# Substitutions at the interface of an antibody Fv with a fungal histone H1

Target, histone H1 from Fungi incertae sedis (possibly a single domain): MARGSPAKSKKQASPPSHPKYEDMIRDAIVALKERKGSSRQAIKKYILNTYKLPDNAVTNNRLKLAITKGVDKGTFSFVNGKYSS

Starting Fv: VH: EVQLQESGPSLVKPSQTLSLTCSVTGDSITRRVWSWIRKFPGNKLEYMGYIGNYGRTGYHPSLKSRISITRDTSKNQYYLQLNSVTTEDTATYYCARRSFQYWGQGTSVTVSS VL: DIVLTQSPATLSVTPGDSVSLSCRASQSVDELLHWYQQKSHESPRLLIKYADERSSGIPSRFSGSGSGTDFTLSINSVETEDFGMYFCQQRNQRISTFGGGTKLEIK

Folding the sequences together gives this model.
Amino acid sequence: MARGSPAKSKKQASPPSHPKYEDMIRDAIVALKERKGSSRQAIKKYILNTYKLPDNAVTNNRLKLAITKGVDKGTFSFVNGKYSS
Amino acid sequence: EVQLQESGPSLVKPSQTLSLTCSVTGDSITRRVWSWIRKFPGNKLEYMGYIGNYGRTGYHPSLKSRISITRDTSKNQYYLQLNSVTTEDTATYYCARRSFQYWGQGTSVTVSS
Amino acid sequence: DIVLTQSPATLSVTPGDSVSLSCRASQSVDELLHWYQQKSHESPRLLIKYADERSSGIPSRFSGSGSGTDFTLSINSVETEDFGMYFCQQRNQRISTFGGGTKLEIK
């Protein structure tokens, strides 16, 4: 049985400008290496600088949503005002 | 696997204190945020408040003067205390984990003379 | 407090009909809005989280849309088990609020 070739679904499209927000947040927490976790502002600063994202309402909303989802599902912990993975 | 169950009196007299217990199995109450919600006659839901990781609480502003949420981590339970109840506090009371995927079955409380 | 206004208060339909339920917020809640179903004598059941993401085990006939202040829960081809109360909840504040509910009932 023949299945569709992966090459047909993966032409020369532009790569995403950044990873998923959840992954960028995880990378930020790991990179900051703060024993007690990282503040939301420290995570945001790291992501904006590392991935060259604009500091605007859209980016802030996406970051807020991804952090909230990560805490809800247990990907991130929120303790003493700090986030850890 | 996470399970929550409310327990406490079904009838409380006006001016008394309503005390409810939420027993949690399948998760530690020290790791998440745990909530109390109530549903009034007429199907109105109210988020009453929560207790967080280190015992930090937050309360609905209309209840702030008479509500207390506490916990006993050794029993894996958290509690609602509502002082000076009136008939307007008649409701079904739910405990829930803040992701709100897990709710207790609810316990009906009537405030009546 | 963010007030959530649900409309209509009651929606009477025949099984097989498709319906839309509205939830409007008094100020932006971004995408931090959840939808619940509650049948008589049951606990609320999380249907849609974050405006448009179905919770685990929720049939595909349920869908959510919207952001900011205007949100819709859609039920494509209502089944008999779908009758009951539907609530929206905002989580843009530490103390969240619920809408007044929509009753979906058989015509």

The site comprised a target helix bearing Asn61, Lys64, Leu65, Thr68, Lys69 and Asp72, and a neighbouring stretch of loop and strand from Gly74 to Asn80. The light chain initially engaged the helix, while heavy Tyr54 and Arg56 met target Val79 and Asn80, respectively. Residues were numbered sequentially along each chain.

All structures and binding outcomes were computed, and none was tested experimentally. Each trial modified the incumbent, the best design up to that point.

## The helix face and the heavy-chain flank

Trial 1. Carrying light p.Leu32Ile + p.Asn92Gly, the Fv was predicted to bind worse than the incumbent. Light Leu32 had rested against target Thr68, and light Asn92 had hydrogen-bonded to target Lys64. The variant could not be placed reliably. Altered branching, loss of the amide or both may have been responsible.

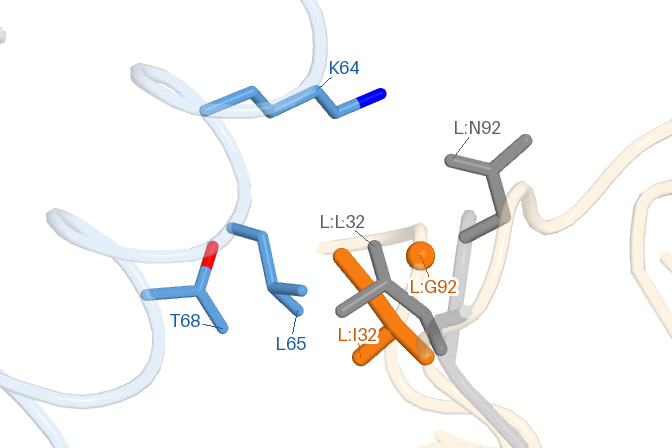
Light p.Leu32Ile + p.Asn92Gly beside target Lys64, Leu65 and Thr68, with old side chains in gray, new ones in orange and target residues in blue. In every panel, a dashed line is a polar contact in that particular model; the description keeps to bonds found in a majority of the models.

Trial 2. The substitution set heavy p.Asn53Gln + light p.Glu31Leu roughly matched the incumbent in predicted binding and was not retained. Heavy Asn53 had grazed target Phe78 and Val79, whereas the longer glutamine hydrogen-bonded to the target Phe76 backbone. Light position 31 lost its hydrogen bond to target Asn61 and most of its contact with Leu65, so gain and loss may have cancelled.

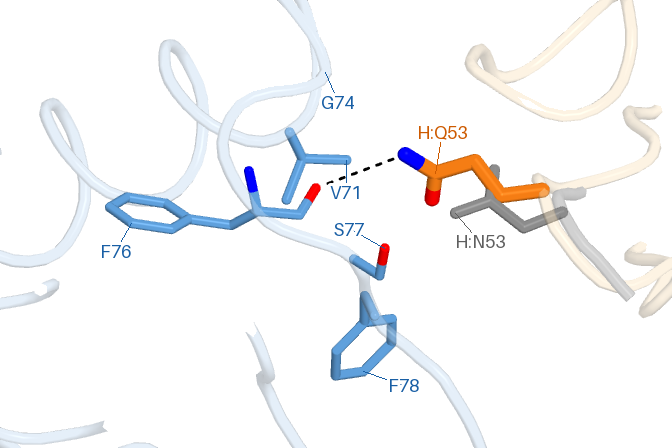
Heavy p.Asn53Gln near target Val71, Gly74, Phe76, Ser77 and Phe78, with the old binder superposed on the new pose.

Trial 3. After light p.Tyr50Thr, the Fv was expected to hold the target more loosely than the incumbent did. The tyrosine had lain against target Leu65 and Lys69 and hydrogen-bonded to Asp72. No dependable pose emerged for the variant; threonine kept a hydroxyl but probably lacked the ring's reach and surface.

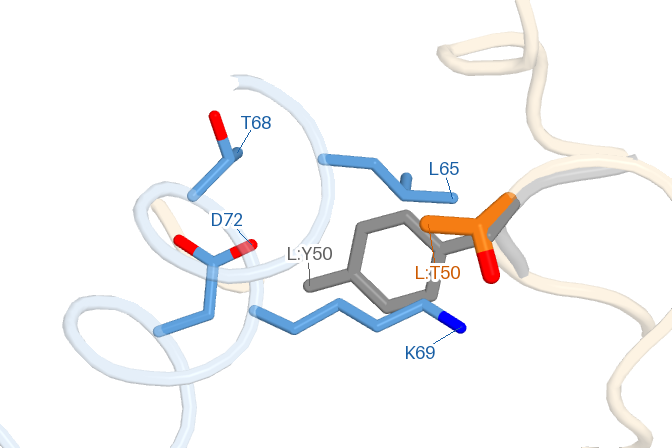
Light p.Tyr50Thr superposed on the earlier pose, with target Leu65, Thr68, Lys69 and Asp72.

Trial 4. When heavy p.Val33Ile was tried, modelled binding held steady, and the incumbent remained. Valine had made no persistent contact, and isoleucine only brushed target Val71, apparently too lightly to matter.

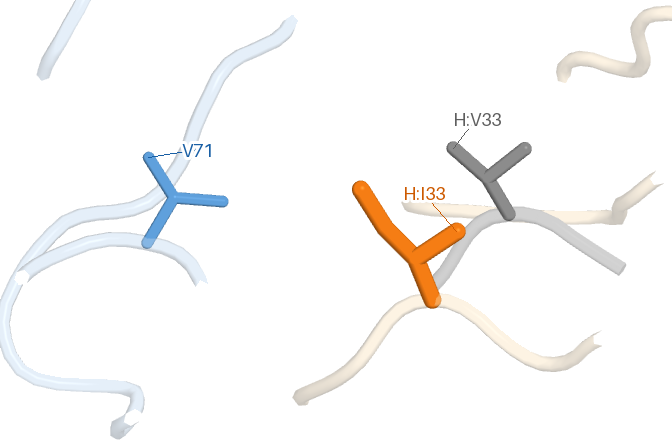
Heavy p.Val33Ile beside target Val71.

Trial 5. Compared with the incumbent, heavy p.Arg56Glu + light p.Glu31Asp was predicted to reduce affinity. Heavy Arg56 had hydrogen-bonded to target Asn80, while light Glu31 had bonded to target Asn61 and leaned on Leu65. The variant's placement was uncertain, and the effects of reversing one charge and shortening the other side chain could not be separated.

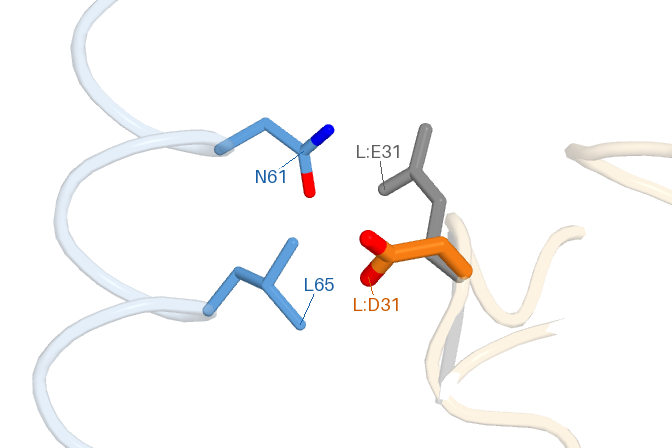
Light p.Glu31Asp superposed on the earlier pose, with target Asn61 and Leu65.

## Target Asp72 and the adjoining loop and strand

Trial 6. In predicted binding, heavy p.Arg56Glu + p.Ser99Gly made the Fv superior to the incumbent, and both substitutions were carried forward. Heavy position 56 exchanged its hydrogen bond to target Asn80 for packing against Val79, and heavy position 99 remained in marginal contact with target Asp72. These contacts did not readily explain the gain, and neither substitution could be credited alone.

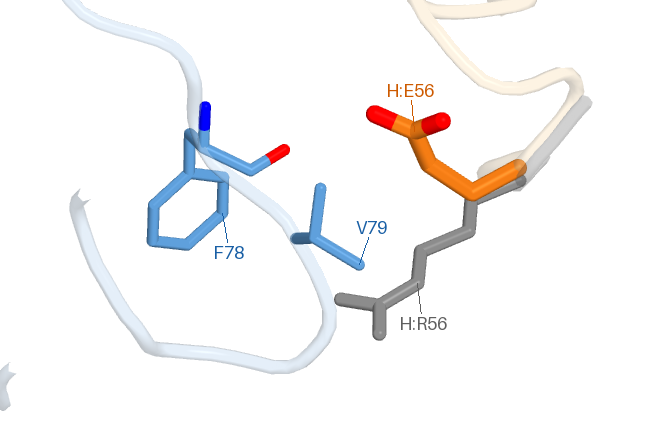
Heavy p.Arg56Glu near target Phe78 and Val79, with the old binder superposed on the new pose.

Trial 7. Carrying light p.Tyr50Arg, the Fv was predicted to bind far worse than the incumbent. The ring that had engaged target Leu65, Lys69 and Asp72 was gone, and no reliable pose was found. Although arginine might have paired with target Asp72, it plausibly packed poorly and brought positive charge too near Lys69.

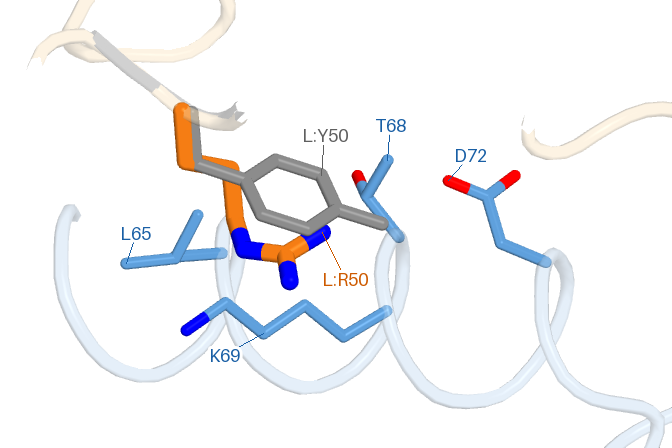
Light p.Tyr50Arg superposed on the earlier pose, with target Leu65, Thr68, Lys69 and Asp72.

Trial 8. The substitution heavy p.Arg98Ser outperformed the incumbent in computed binding and was adopted. Both residues only skimmed target Val71 and Asp72, but the backbone of heavy Gly99 now hydrogen-bonded to target Asp72. Removing the bulky arginine may have let CDR-H3 settle against the helix.

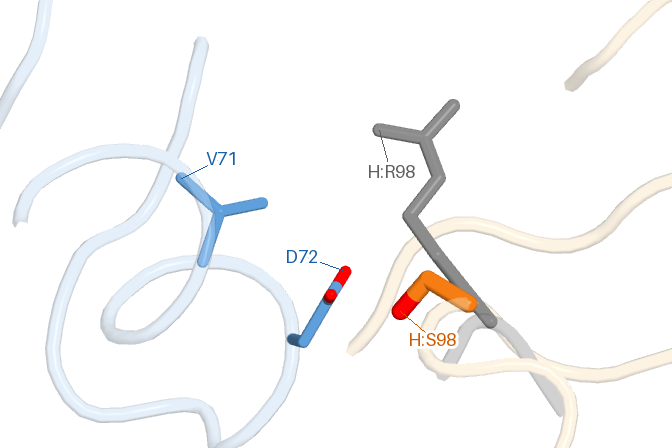
Heavy p.Arg98Ser beside target Val71 and Asp72.

Trial 9. After heavy p.Asn53Gln, the Fv was expected to hold the target more tightly, and it became the incumbent. Glutamine kept asparagine's packing against target Ser77 but moved the hydrogen bond from that residue to the Phe76 backbone. Heavy Tyr54 gained contact with target Ser77 and heavy Ser98 bonded to the target Asp72 backbone, although heavy Arg32 ceased packing against target Gly74. The extra methylene probably supplied useful reach, which in trial 2 may have been masked by light Leu31 or the different background.

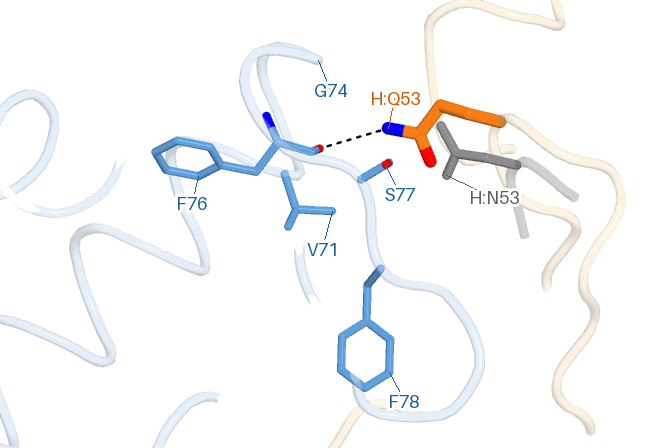
Heavy p.Asn53Gln with target Val71, Gly74, Phe76, Ser77 and Phe78.

Trial 10. When heavy p.Gly99Asp was tried, modelled binding dropped sharply. The new aspartate pressed against target Asp72, and the hydrogen bonds from heavy positions 98 and 99 to that residue disappeared. Crowding and repulsion between carboxylates were likely causes.

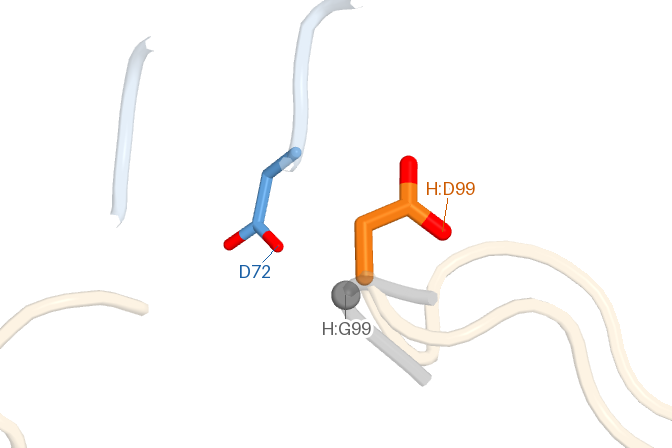
Heavy p.Gly99Asp beside target Asp72.

## Packing surfaces along the strand and helix

Trial 11. Compared with the incumbent, heavy p.Tyr54Phe was predicted to preserve affinity, and it was not kept. The ring still lay against target Ser77 but no longer against Val79, suggesting that neither the latter contact nor the hydroxyl contributed much.

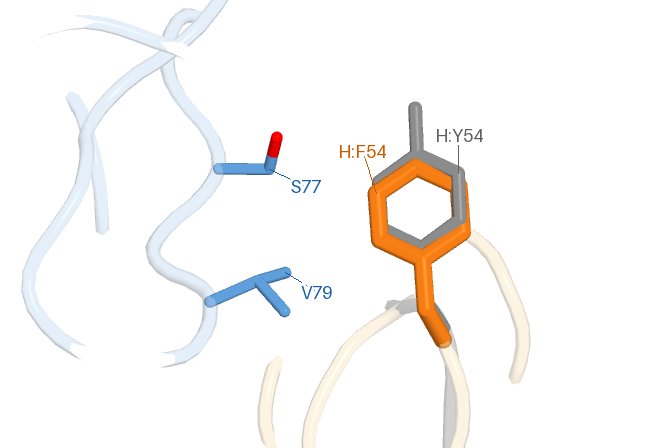
Heavy p.Tyr54Phe beside target Ser77 and Val79.

Trial 12. In predicted binding, light p.Tyr50Arg + p.Glu53Gly made the Fv far inferior to the incumbent. The pair removed both the tyrosine spanning target Leu65, Lys69 and Asp72 and the glutamate salt-bridged to Lys69, and no trustworthy pose resulted. Because light p.Tyr50Arg alone had been very damaging, the cost of losing the salt bridge remained unknown.

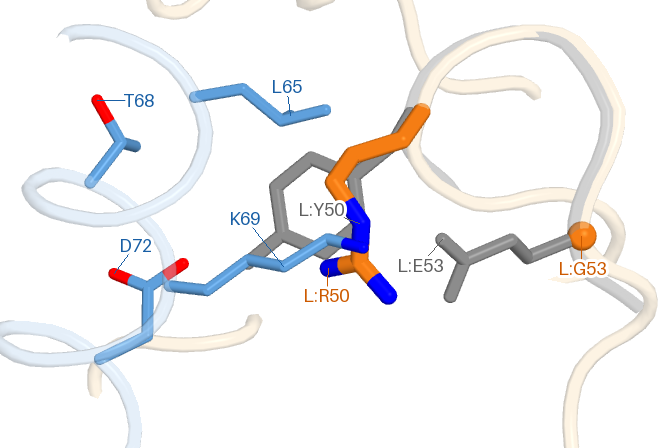
Light p.Tyr50Arg + p.Glu53Gly superposed on the earlier pose, with target Leu65, Thr68, Lys69 and Asp72.

Trial 13. Carrying light p.Leu32Trp, the Fv was predicted to bind far worse than the incumbent. The leucine had nestled among target Lys64, Leu65 and Thr68. The variant could not be positioned with confidence, probably because the indole was too large for that space.

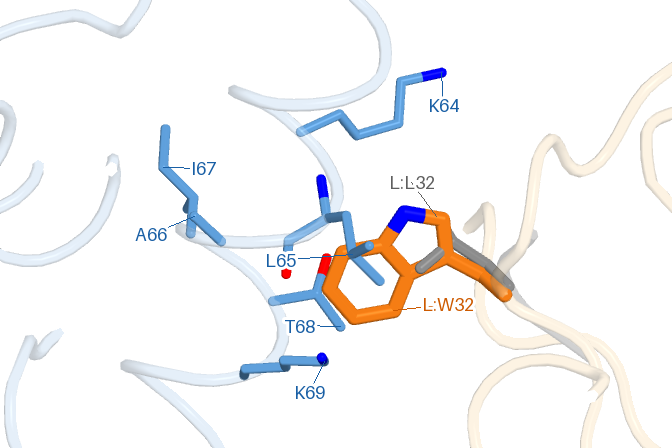
Light p.Leu32Trp superposed on the earlier pose, with target Lys64 through Lys69.

Trial 14. The substitution light p.Arg94Met approximately matched the incumbent in computed binding and was set aside. Either side chain rested on target Phe78, implying that this contact relied more on a long, flexible chain than on charge.

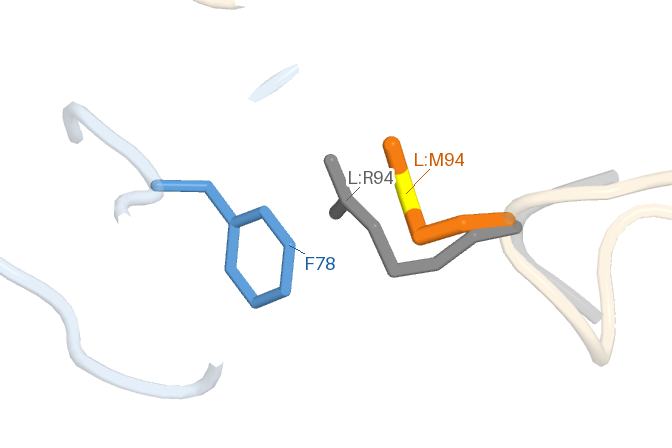
Light p.Arg94Met beside target Phe78.

## Around target Lys64, Asp72 and Phe78

Trial 15. After heavy p.Tyr54Gly + light p.Asn92Asp, the Fv was expected to grip the target more tightly, and it replaced the incumbent. Heavy Gly54 gave up the ring's packing and scarcely reached target Val79. Where light Asn92 had hydrogen-bonded to target Lys64, aspartate formed a salt bridge and a hydrogen bond through its own backbone. Light Asp30 exchanged its bridge to target Lys64 for a hydrogen bond to Asn61. Heavy Arg32 regained contact with target Gly74, and heavy Ser98 switched from the backbone to the side chain of target Asp72. Better charge pairing may have helped, but neither substitution was tested alone.

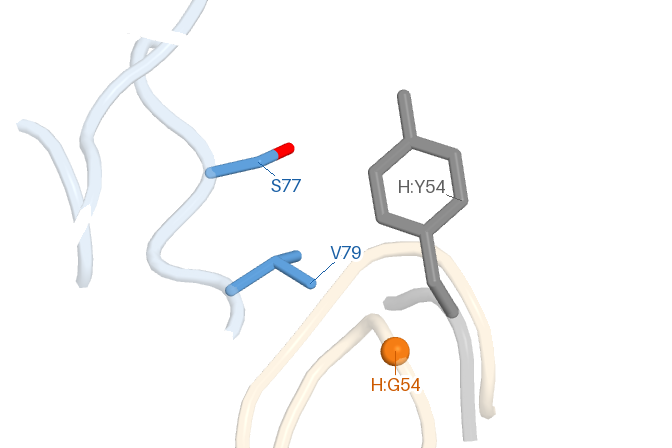
Heavy p.Tyr54Gly beside target Ser77 and Val79.

Trial 16. When heavy p.Gly52Asn + light p.Glu31Gln was tried, modelled binding rose, and the pair was retained. Neither position had made a stable contact in the incumbent. Heavy Asn52 now hydrogen-bonded to the target Phe78 backbone, while light Gln31 merely grazed target Leu65. The new bond offered a plausible explanation, although the contributions were not separated.

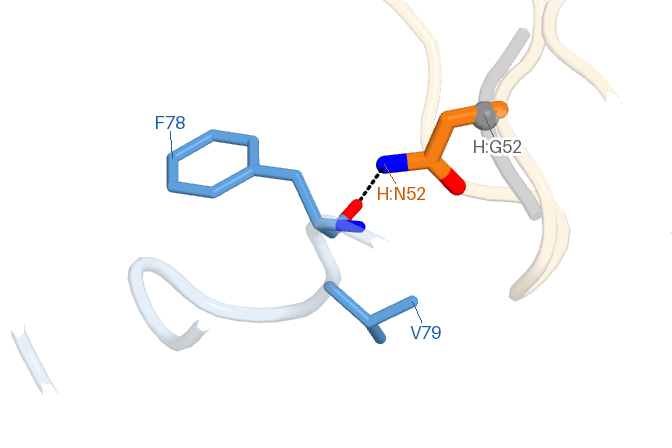
Heavy p.Gly52Asn beside target Phe78 and Val79.

Trial 17. Compared with the incumbent, heavy p.Gly99Val + light p.Asp92Glu was predicted to reduce affinity. Heavy Val99 touched target Asp72 without glycine's backbone hydrogen bond. Light Glu92 lay against target Lys64 and kept the salt bridge, but likewise lost its backbone bond. Light Asp30 left target Asn61 to bridge with Lys64, and heavy Gln53 lost its bond to target Phe76. Added bulk at either position may have displaced the loops.

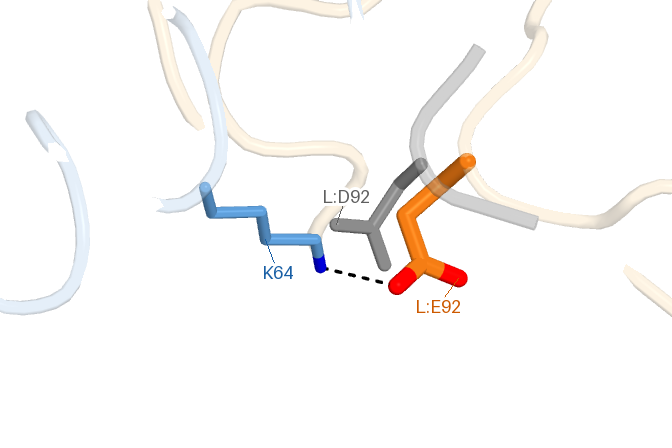
Light p.Asp92Glu beside target Lys64.

Trial 18. In predicted binding, heavy p.Asn52Leu + p.Ser98Lys made the Fv far inferior to the incumbent. Leucine lay against target Phe78 but had no amide to bond with its backbone. Lysine, despite its complementary charge, hardly contacted target Asp72, to which serine had hydrogen-bonded. Bonds from heavy Gln53 to target Phe76 and from heavy Gly99 to target Asp72 also vanished, suggesting that both loops had been disturbed.

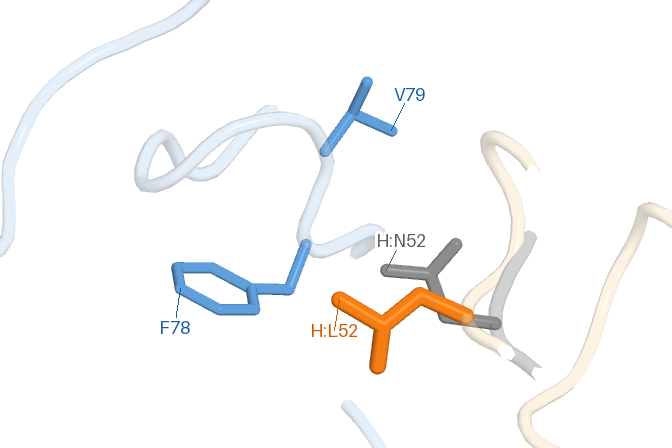
Heavy p.Asn52Leu beside target Phe78 and Val79.

## The assembled interface

The best design arose in trial 16 and was predicted to bind far better than the starting Fv, with a confidently modelled interface. It carried heavy p.Gly52Asn + p.Asn53Gln + p.Tyr54Gly + p.Arg56Glu + p.Arg98Ser + p.Ser99Gly and light p.Glu31Gln + p.Asn92Asp.

Final Fv: VH: EVQLQESGPSLVKPSQTLSLTCSVTGDSITRRVWSWIRKFPGNKLEYMGYINQGGETGYHPSLKSRISITRDTSKNQYYLQLNSVTTEDTATYYCARSGFQYWGQGTSVTVSS VL: DIVLTQSPATLSVTPGDSVSLSCRASQSVDQLLHWYQQKSHESPRLLIKYADERSSGIPSRFSGSGSGTDFTLSINSVETEDFGMYFCQQRDQRISTFGGGTKLEIK

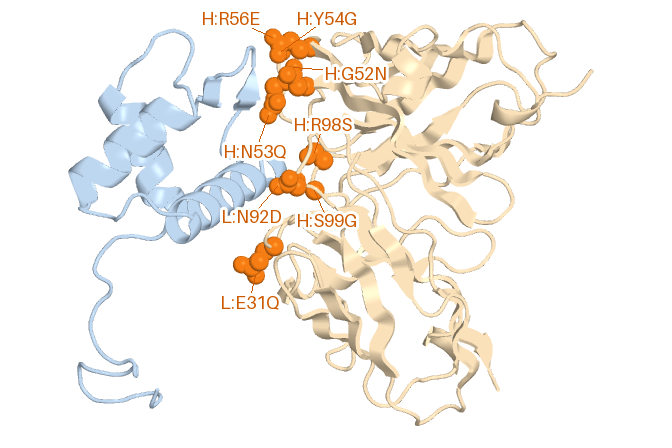
The whole final complex, with the target in pale blue, the binder in pale orange and side chains that differ from the start as orange spheres.

Along the target helix, the predictions favoured tyrosine at light 50 and leucine at light 32, flanked by acidic partners for the target's lysines: light Asp92 for Lys64 and light Glu53 for Lys69. Target Asp72 was a hub, engaged by light Tyr50 and Arg91, a small polar serine at heavy 98 and the backbone of glycine at heavy 99.

Along the loop and strand, the favoured design used the amides of heavy Asn52 and Gln53 to reach the target backbone at Phe78 and Phe76. Heavy Arg32 bonded to the target backbone at Asp72 and Lys73, as heavy Glu56 did at target Asn80. Heavy 33, heavy 54 and light 94 tolerated the replacements tried.

The predictions argued against threonine or arginine at light 50, tryptophan at light 32, long basic side chains at heavy 98, and aspartate or valine at heavy 99, although the lysine and valine were tested only in pairs. They also disfavoured variants that traded the hydrogen bonds at heavy 52 or 99 for packing alone.